Researcher: A phenylalanine flanked by prolines marks one loop of the binding site on our target, a polyketide cyclase from Fusarium.

The target sequence is MSRTLIYTLTQELDYDIEEVWSIFSKFDDVAAWSPMVVQCTTDGEGIGSVRYAVTDSGARFNEKLEILDQESHIISYSFEEPVPFPVIGLYGMQHLEAIEPGKTHLTWTAEAESIDEEVKDTVGQQTQGLVKASLAGLVELLGKRQEVVQN

The starting design, a 65-residue minibinder with two helices, is DDDDDDDIFEAFLKMMAKFFEMYGIDFDDMSPDELMEFGRSMNAFIFLMQFVYDEWRKNRKKKKK

Here is the predicted structure of the unmutated complex.
């Protein structure tokens, strides 16, 4: 089934790919880096497992792991219904590619199975802000990890 | 029904427009701290919308039978 693109971000990160991947690939540990998530529990392990994330405001996101490709550095997940957006069938993906030692290319994509054309652009802007906020938290965690190693 | 769907989409669009006006919409000019604060504020809005969407979905199923 064809999905509609809501938002995609491409960005270079000044970190080795395995450092970045160690954060994204720990599906149940999103509270460690997302600035908005205060609690995360899981049901199951590996593909098909679900993470239950709760934000500091009490918003809930239940996300099922769909793809975890360690060789290609791809992780993808689907949001369990009901989702708190005017969309049906929401999916997220992070894809990492090594550019050179200490530099990683990130592609972060959100797609929906169905979205009303009337709200599509606004949901895209909402998604952009959430992705950029989460990325800021990721970069903050990566920086802290480097400080700990040096100390 | 269809009228209820149009009402919630309109409410969503109006609230998001006010939210973006308050913060501006140029994420590339925002500092990391500003981006994270935006994310926390957006999640508070999403929390409110979870209740609205849940009620809208329940009523939509009853009307679509």
């Amino acid at each position: 089934m064809s999905r509609t693109l809501i938002y995609t971000l491409t960005q270079e990160l000044d970190y080795d790919i395995e450092e970045v991947w160690s954060i994204f690939s720990k599906f149940d540990d999103v509270a460690a880096w997302s600035p908005m998530v205060v609690q995360c529990t899981t049901d199951g392990e590996g593909i098909g497992s679900v993470r239950y994330a709760v934000t500091d405001s009490g918003a809930r996101f239940n996300e099922k792991l769909e793809i975890l490709d360690q060789e290609s550095h791809i992780i993808s997940y689907s949001f369990e219904e009901p989702v708190p957006f005017p969309v049906i069938g929401l999916y997220g993906m992070q894809h990492l590619e090594a550019i050179e030692p200490g530099k990683t290319h990130l592609t972060w994509t959100a797609e929906a199975e169905s979205i009303d054309e009337e709200v599509k652009d606004t949901v895209g802007q909402q998604t952009q802000g959430l992705v950029k906020a989460s990325l800021a938290g990721l970069v903050e965690l990566l920086g802290k990890r480097q400080e700990v190693v040096q100390n | 029904d269809d009228d209820d769907d149009d009402d919630i989409f309109e409410a969503f669009l109006k609230m998001m427009a006010k939210f973006f006006e308050m913060y501006g919409i140029d994420f590339d000019d925002m500092s990391p701290d500003e981006l994270m604060e935006f994310g926390r504020s957006m999640n508070a809005f999403i929390f409110l919308m979870q209740f609205v969407y849940d009620e809208w979905r329940k009523n939509r199923k009853k009307k679509k039978k």

Modeller: All structures and binding outcomes here are computed, and no experiment supports them. The binder's first helix lies mainly along a target helix, by Val119, Thr122 and Gln126. Its second helix reaches the target loops around Met36, Ser57 and that phenylalanine, Phe85.

Researcher: What does Arg57Trp do, late in the binder's second helix?

Modeller: It is predicted to stabilize the complex. Arginine rests against target Pro82 and hydrogen-bonds to the Val83 backbone. Tryptophan keeps both contacts and also covers target Glu81, Val83 and Ile88, so its broad ring probably suits this largely nonpolar loop. This mutant becomes the parent, the design that following mutants are built on and compared with.

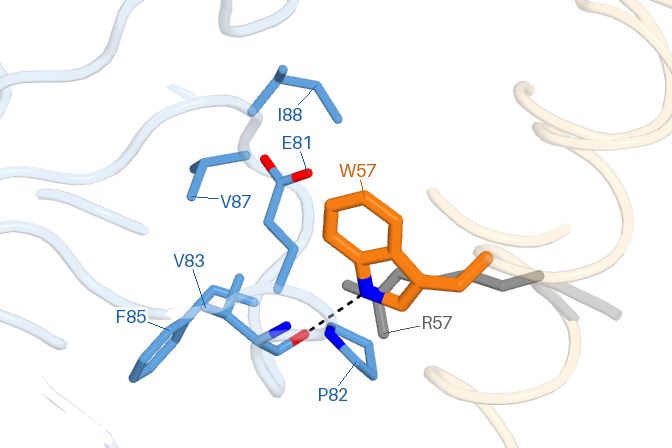
Arg57Trp beside target Pro82, Val83 and Ile88, with the old side chain gray, the new one orange and target residues blue. In every panel, a dashed line is a polar contact in that particular model; the text follows the consensus of the predictions, so the two can differ.

Researcher: And Phe20Asn in the first helix, with Ile46Ala in the second?

Modeller: The modelled interaction gets far weaker. In the parent, Phe20 meets target Gln125, and Ile46 nestles against target Phe61, Pro84 and Phe85. The mutant cannot be placed reliably. Lost hydrophobic bulk is a plausible cause, though neither mutation can be singled out.

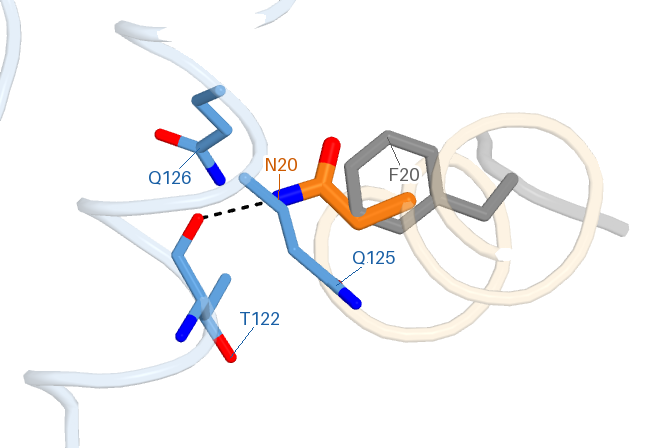
Phe20Asn with target Thr122, Gln125 and Gln126.

Researcher: How about Phe9Arg, early in the first helix?

Modeller: Predicted binding is about the same, so the parent stays. Phenylalanine touches target Pro86, Asp116 and Val119. Arginine gives up the proline but forms salt bridges with target Asp116 and Glu118, apparently an even trade.

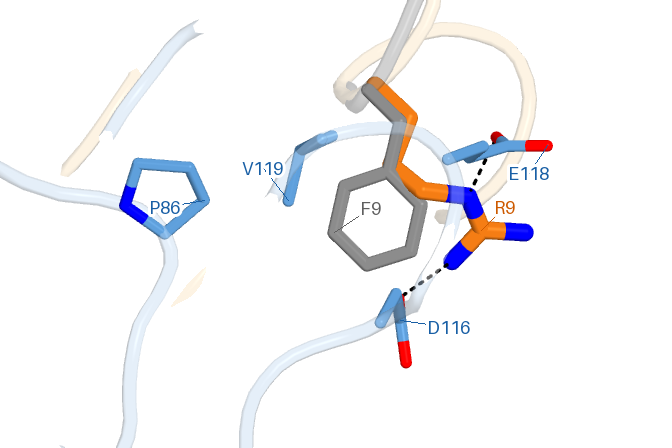
Phe9Arg with target Pro86, Asp116, Glu118 and Val119.

Researcher: What about Ile46Asn, Phe47Leu and Tyr53Lys, along the second helix?

Modeller: Together they are predicted to diminish binding. Asn46 hydrogen-bonds to target Gln126 but loses the rings of Phe61 and Phe85, while Leu47 keeps target Ser57 and Ala59 but loses Gly58. Tyr53 lies across target Pro84, Phe85 and Pro86, whereas lysine pairs with target Glu81 and bonds to the loop's backbone. The new polar contacts seem not to repay the lost nonpolar ones.

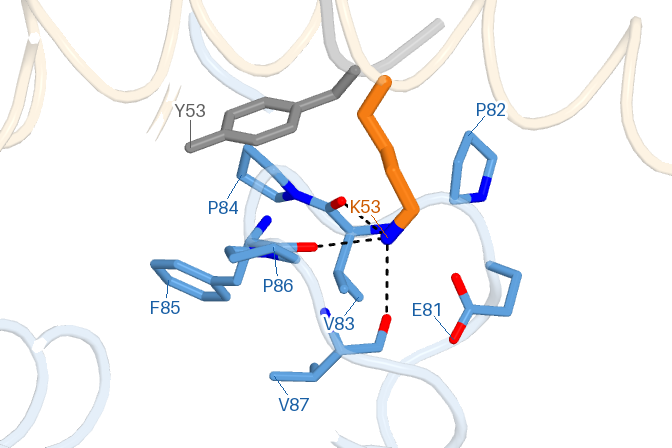
Tyr53Lys with the target loop from Glu81 to Val87.

Researcher: In the same helix, what comes of Met42His, Ala44Trp and Gln50Arg?

Modeller: They are predicted to destabilize the complex severely. The parent's Met42 sits against target Gln126 and Leu130, Ala44 grazes target Ser57, and Gln50 only skims the surface. No dependable arrangement emerges for the mutant, so a polar histidine by the leucine, or crowding from the larger side chains, remains a guess.

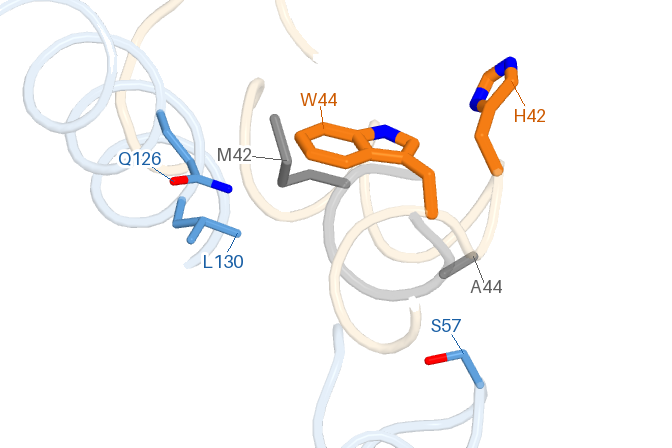
Met42His and Ala44Trp, overlaid on the parent's pose, with target Ser57, Gln126 and Leu130.

Researcher: And Pro32Leu, near the start of that helix, with Ala44Val?

Modeller: Predicted binding drops sharply. Leu32 meets target Ala136 more fully than proline does, and position 44 still just brushes target Ser57. Elsewhere contacts come and go, with binder Phe9 leaving target Asp116, for example. These shifts do not explain so large a loss.

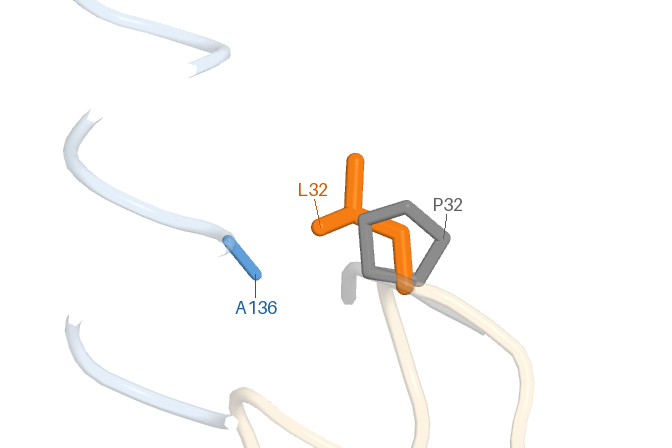
Pro32Leu with target Ala136.

Researcher: What happens with Tyr53Gly and Arg60Leu, toward the helix's far end?

Modeller: The modelled interaction weakens. Glycine loses tyrosine's hold on target Pro84, Phe85 and Pro86, and leucine loses arginine's contact with target Ile88. Binder Trp56 also comes off target Pro86. Uncovering this loop is a likely cost, and glycine may loosen the helix too.

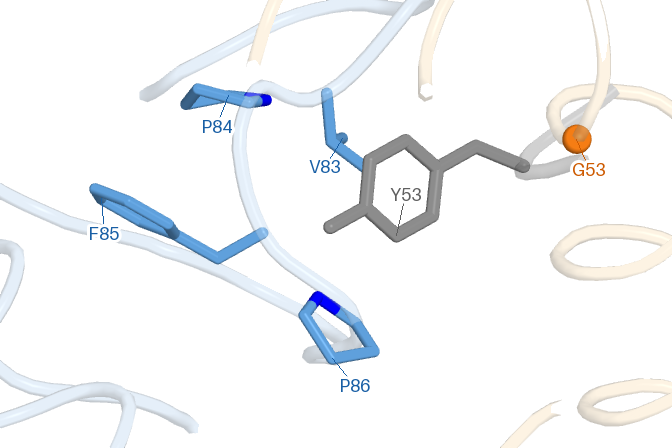
Tyr53Gly with target Val83, Pro84, Phe85 and Pro86.

Researcher: Suppose Asn43Leu, in mid-helix, is paired with the reversal Trp57Arg?

Modeller: The predicted stability of the complex hardly moves, and the parent is kept. Leu43 retains asparagine's contacts with target Met36 and Thr55 and adds Phe61 and Leu130. Arg57 bonds to the backbone of target Phe85 and Val87 but no longer covers Glu81 and Pro82. The effects might offset each other, but this pair cannot show that.

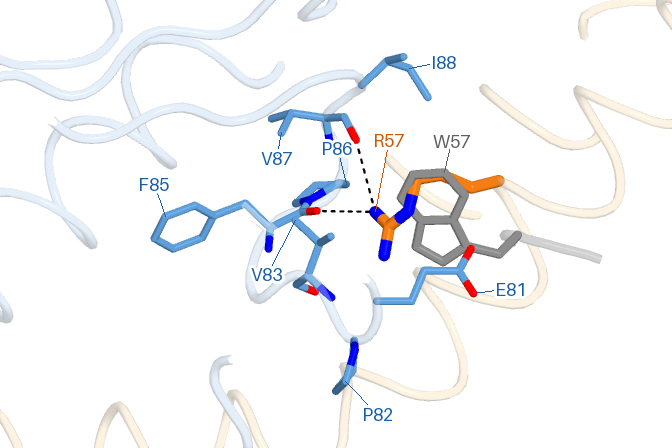
Trp57Arg with target Glu81, Pro82, Val83, Phe85, Val87 and Ile88.

Researcher: What about Asp54Gly alone, also in the second helix?

Modeller: It is predicted to destabilize the complex. Aspartate only grazes target Pro82 and glycine makes no lasting contact, so local contacts explain little. Glycine's flexibility may unsettle the helix and shift the binder, which would fit distant binder Phe9 losing target Asp116 and Val119.

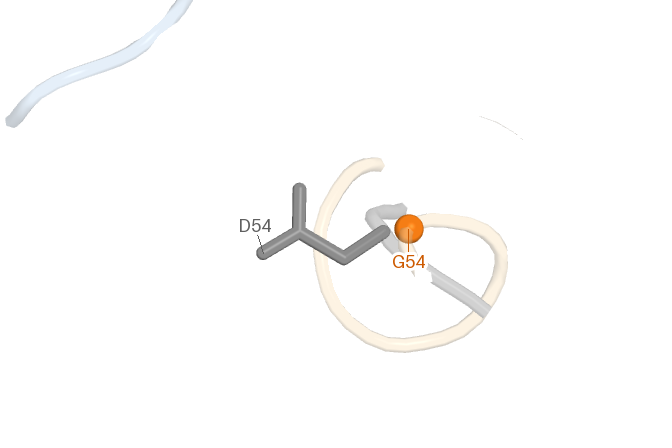
Asp54Gly, with the parent binder overlaid on the mutant's pose and no target residue near enough to draw.

Researcher: How do Phe9Arg, Arg40Lys and Tyr53Leu fare, spanning both helices?

Modeller: They are predicted to boost binding greatly, and all three enter the parent. Arg9 again pairs with target Asp116 and Glu118. Position 40 moves from target Asp56 to Pro35. Leu53 lacks tyrosine's backbone hydrogen bond but still covers target Pro84, Phe85 and Pro86, suggesting that a nonpolar fit is enough there. Phe9Arg alone makes little difference, so the gain probably needs one or both of its partners.

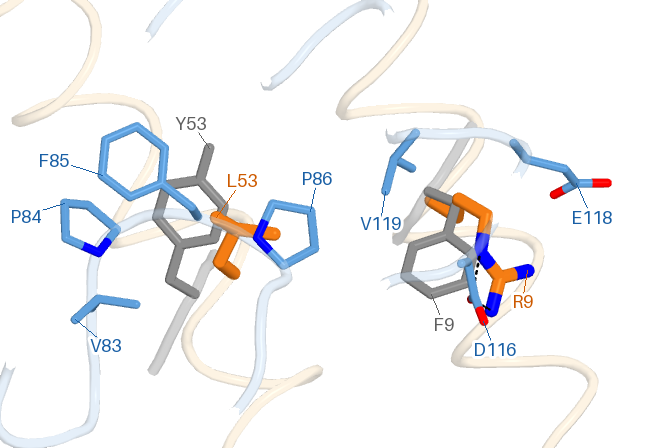
Phe9Arg and Tyr53Leu with target Pro84, Phe85, Pro86, Asp116 and Glu118.

Researcher: And Leu35Glu with Arg60Tyr, at opposite ends of the second helix?

Modeller: The modelled interaction becomes much weaker. The parent's Leu35 leans on target Lys132, and its Arg60 on target Ile88. Glutamate might seem a natural partner for lysine, but leucine may be using the lysine's hydrocarbon stem. With the mutant's placement uncertain, either mutation could be responsible.

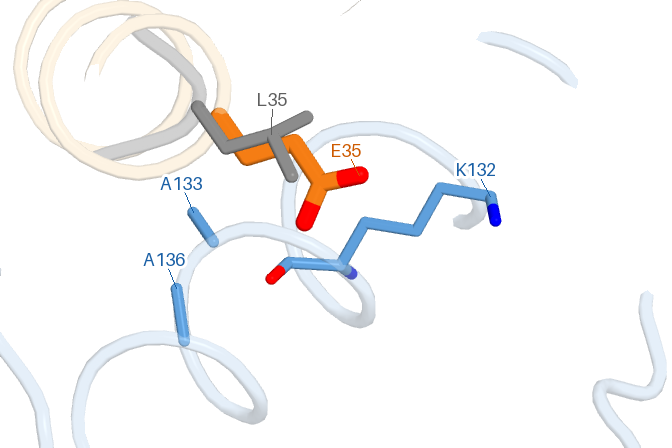
Leu35Glu, overlaid on the parent's pose, with target Lys132, Ala133 and Ala136.

Researcher: What do Met42Leu and Gln50Ser do in the middle of that helix?

Modeller: They are predicted to stabilize the complex, and both are carried forward. Leu42 keeps methionine's contacts with target Gln126 and Leu130 and adds Gly129. Ser50 settles against target Pro84, which glutamine hardly reaches. Binder Ile46 gains target Gln126 and Leu130, and binder Asn43 bonds to target Asp56, although binder Asp28 loses its salt bridge to target Lys132. The shorter side chains may together let the helix sit more snugly.

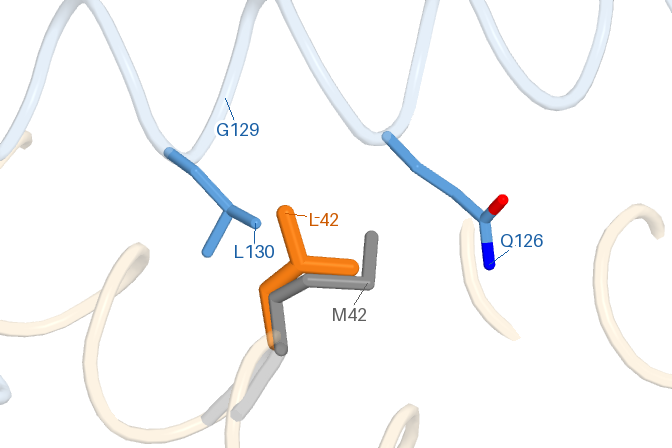
Met42Leu with target Gln126, Gly129 and Leu130.

Researcher: What follows from Phe38Tyr, Leu53Glu and Arg60Glu, all in the second helix?

Modeller: This set is predicted to diminish binding. Tyr38 meets target Gly129 more fully than phenylalanine does, but neither glutamate holds on to the target loop, and binder Trp56 loses target Pro86, Val87 and Ile88. Carboxylates probably prefer water to this nonpolar stretch.

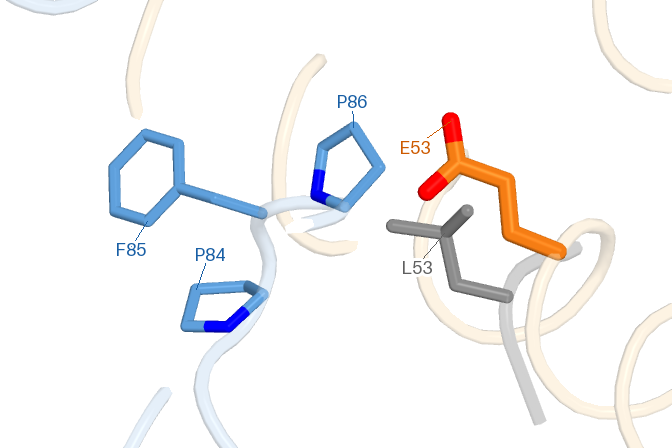
Leu53Glu with target Pro84, Phe85 and Pro86.

Researcher: And Met36Lys, early in the binder's second helix?

Modeller: The modelled interaction is essentially unchanged, so methionine stays. Lysine keeps the contacts with target Pro35 and Ala136 and adds a salt bridge to Glu140, while binder Asp33 no longer sits close to that like charge. The cost of drawing charges out of water may cancel the benefit.

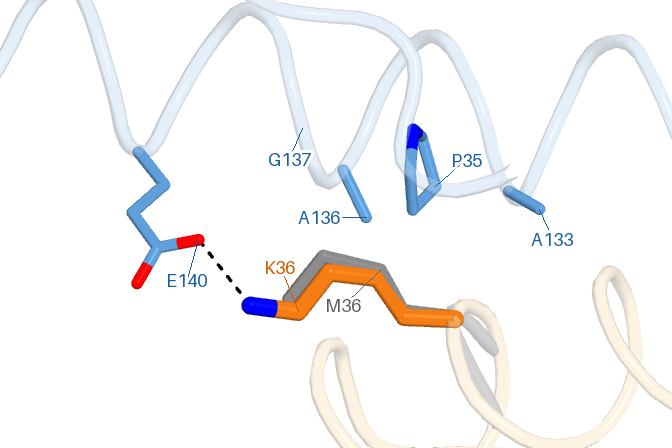
Binder Met36Lys with target Pro35, Ala136 and Glu140.

Researcher: What about the charge reversal Glu10Lys in the first helix?

Modeller: It leaves predicted binding about level and is not adopted. Neither side chain engages the target steadily, which probably explains the tolerance. Binder Asp6 comes near the similarly charged target Glu118 without an evident net cost.

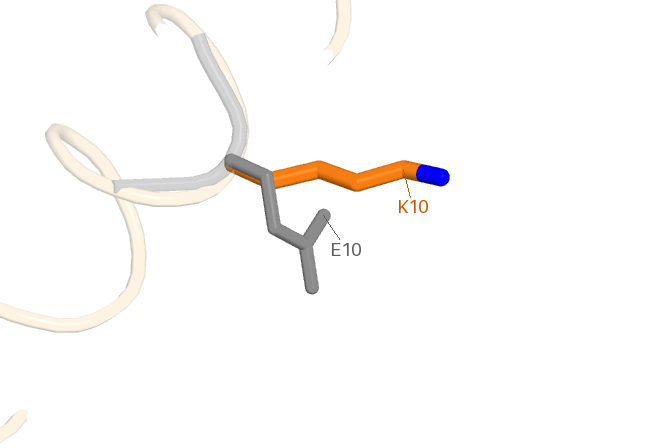
Glu10Lys, with no target residue near enough to draw.

Researcher: How does Asn43Leu do alongside Ile46Ala?

Modeller: The pair is predicted to destabilize the complex. Leu43 again reaches target Phe61 and Leu130, but gives up asparagine's hydrogen bonds to target Thr55 and Asp56. Ala46 keeps only target Pro84, losing Phe85, Gln126 and Leu130. Alanine likely leaves a gap between the target's loop and helix.

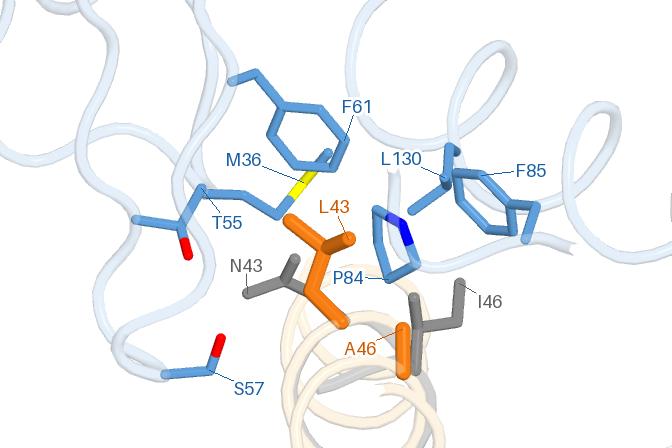
Asn43Leu and Ile46Ala with target Met36, Thr55, Phe61, Pro84, Phe85 and Leu130.

Researcher: And Asn43Leu alongside the binder's Met36Lys?

Modeller: Predicted binding stays about where it is, and the parent stands. Lys36 again pairs with target Glu140, while Leu43 keeps target Met36 and Thr55 and exchanges hydrogen bonds for contact with Leu130. Since Met36Lys is neutral alone, Asn43Leu looks roughly neutral too, which points to Ile46Ala as the main liability in the previous mutant.

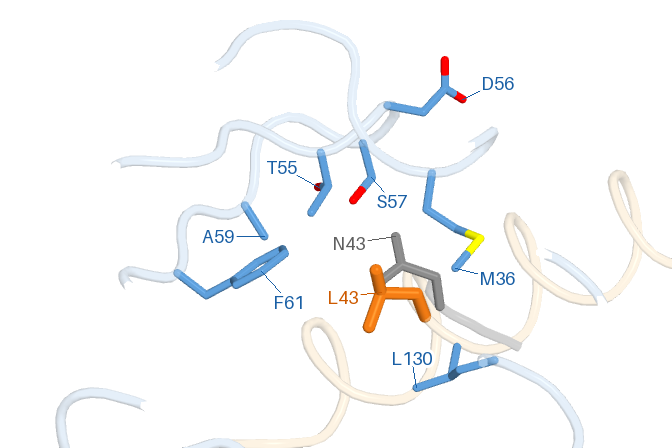
Asn43Leu with target Met36, Thr55, Asp56, Ser57 and Leu130.

Researcher: Which design comes out best overall?

Modeller: The one carrying Phe9Arg, Arg40Lys, Met42Leu, Gln50Ser, Tyr53Leu and Arg57Trp. Its interface is modelled with confidence, and it is predicted to bind far better than the starting design.

Its sequence is DDDDDDDIREAFLKMMAKFFEMYGIDFDDMSPDELMEFGKSLNAFIFLMSFVLDEWWKNRKKKKK

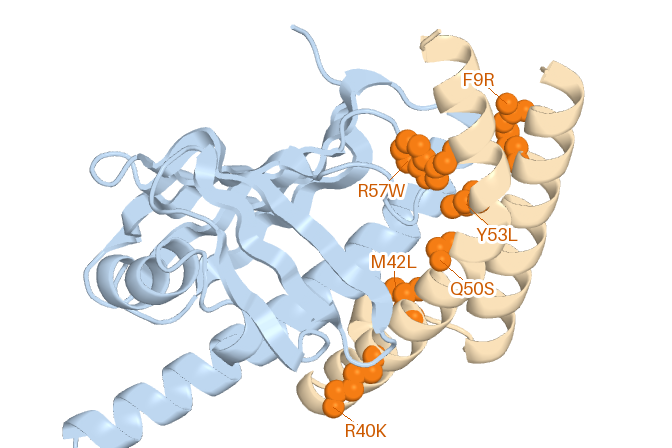
The final complex, with the target pale blue, the binder pale orange and side chains that differ from the start as orange spheres.

Researcher: So what does this target want from a binder?

Modeller: The predictions favor nonpolar cover for the target loop from Pro82 to Ile88. Binder Leu53, Trp56 and Trp57 supply it, with Arg60 at the edge, though only Trp57 has a gain shown in isolation. In the middle, they favor a bulky hydrophobic residue like binder Ile46 to bridge target Phe85 and Leu130, along with the pairing of binder Leu42 and a small Ser50. Binder Phe12, Leu13, Met16, Phe20, Phe27 and Leu35 line the target helix with more hydrophobic surface.

Binder position 43 accepts asparagine or leucine, and added salt bridges from positions 9 and 36 bring little by themselves. The predictions disfavor glycine at binder position 54, and combinations that shrink position 46 or make it polar, put a charge or glycine at 53, or replace the binder's Arg60.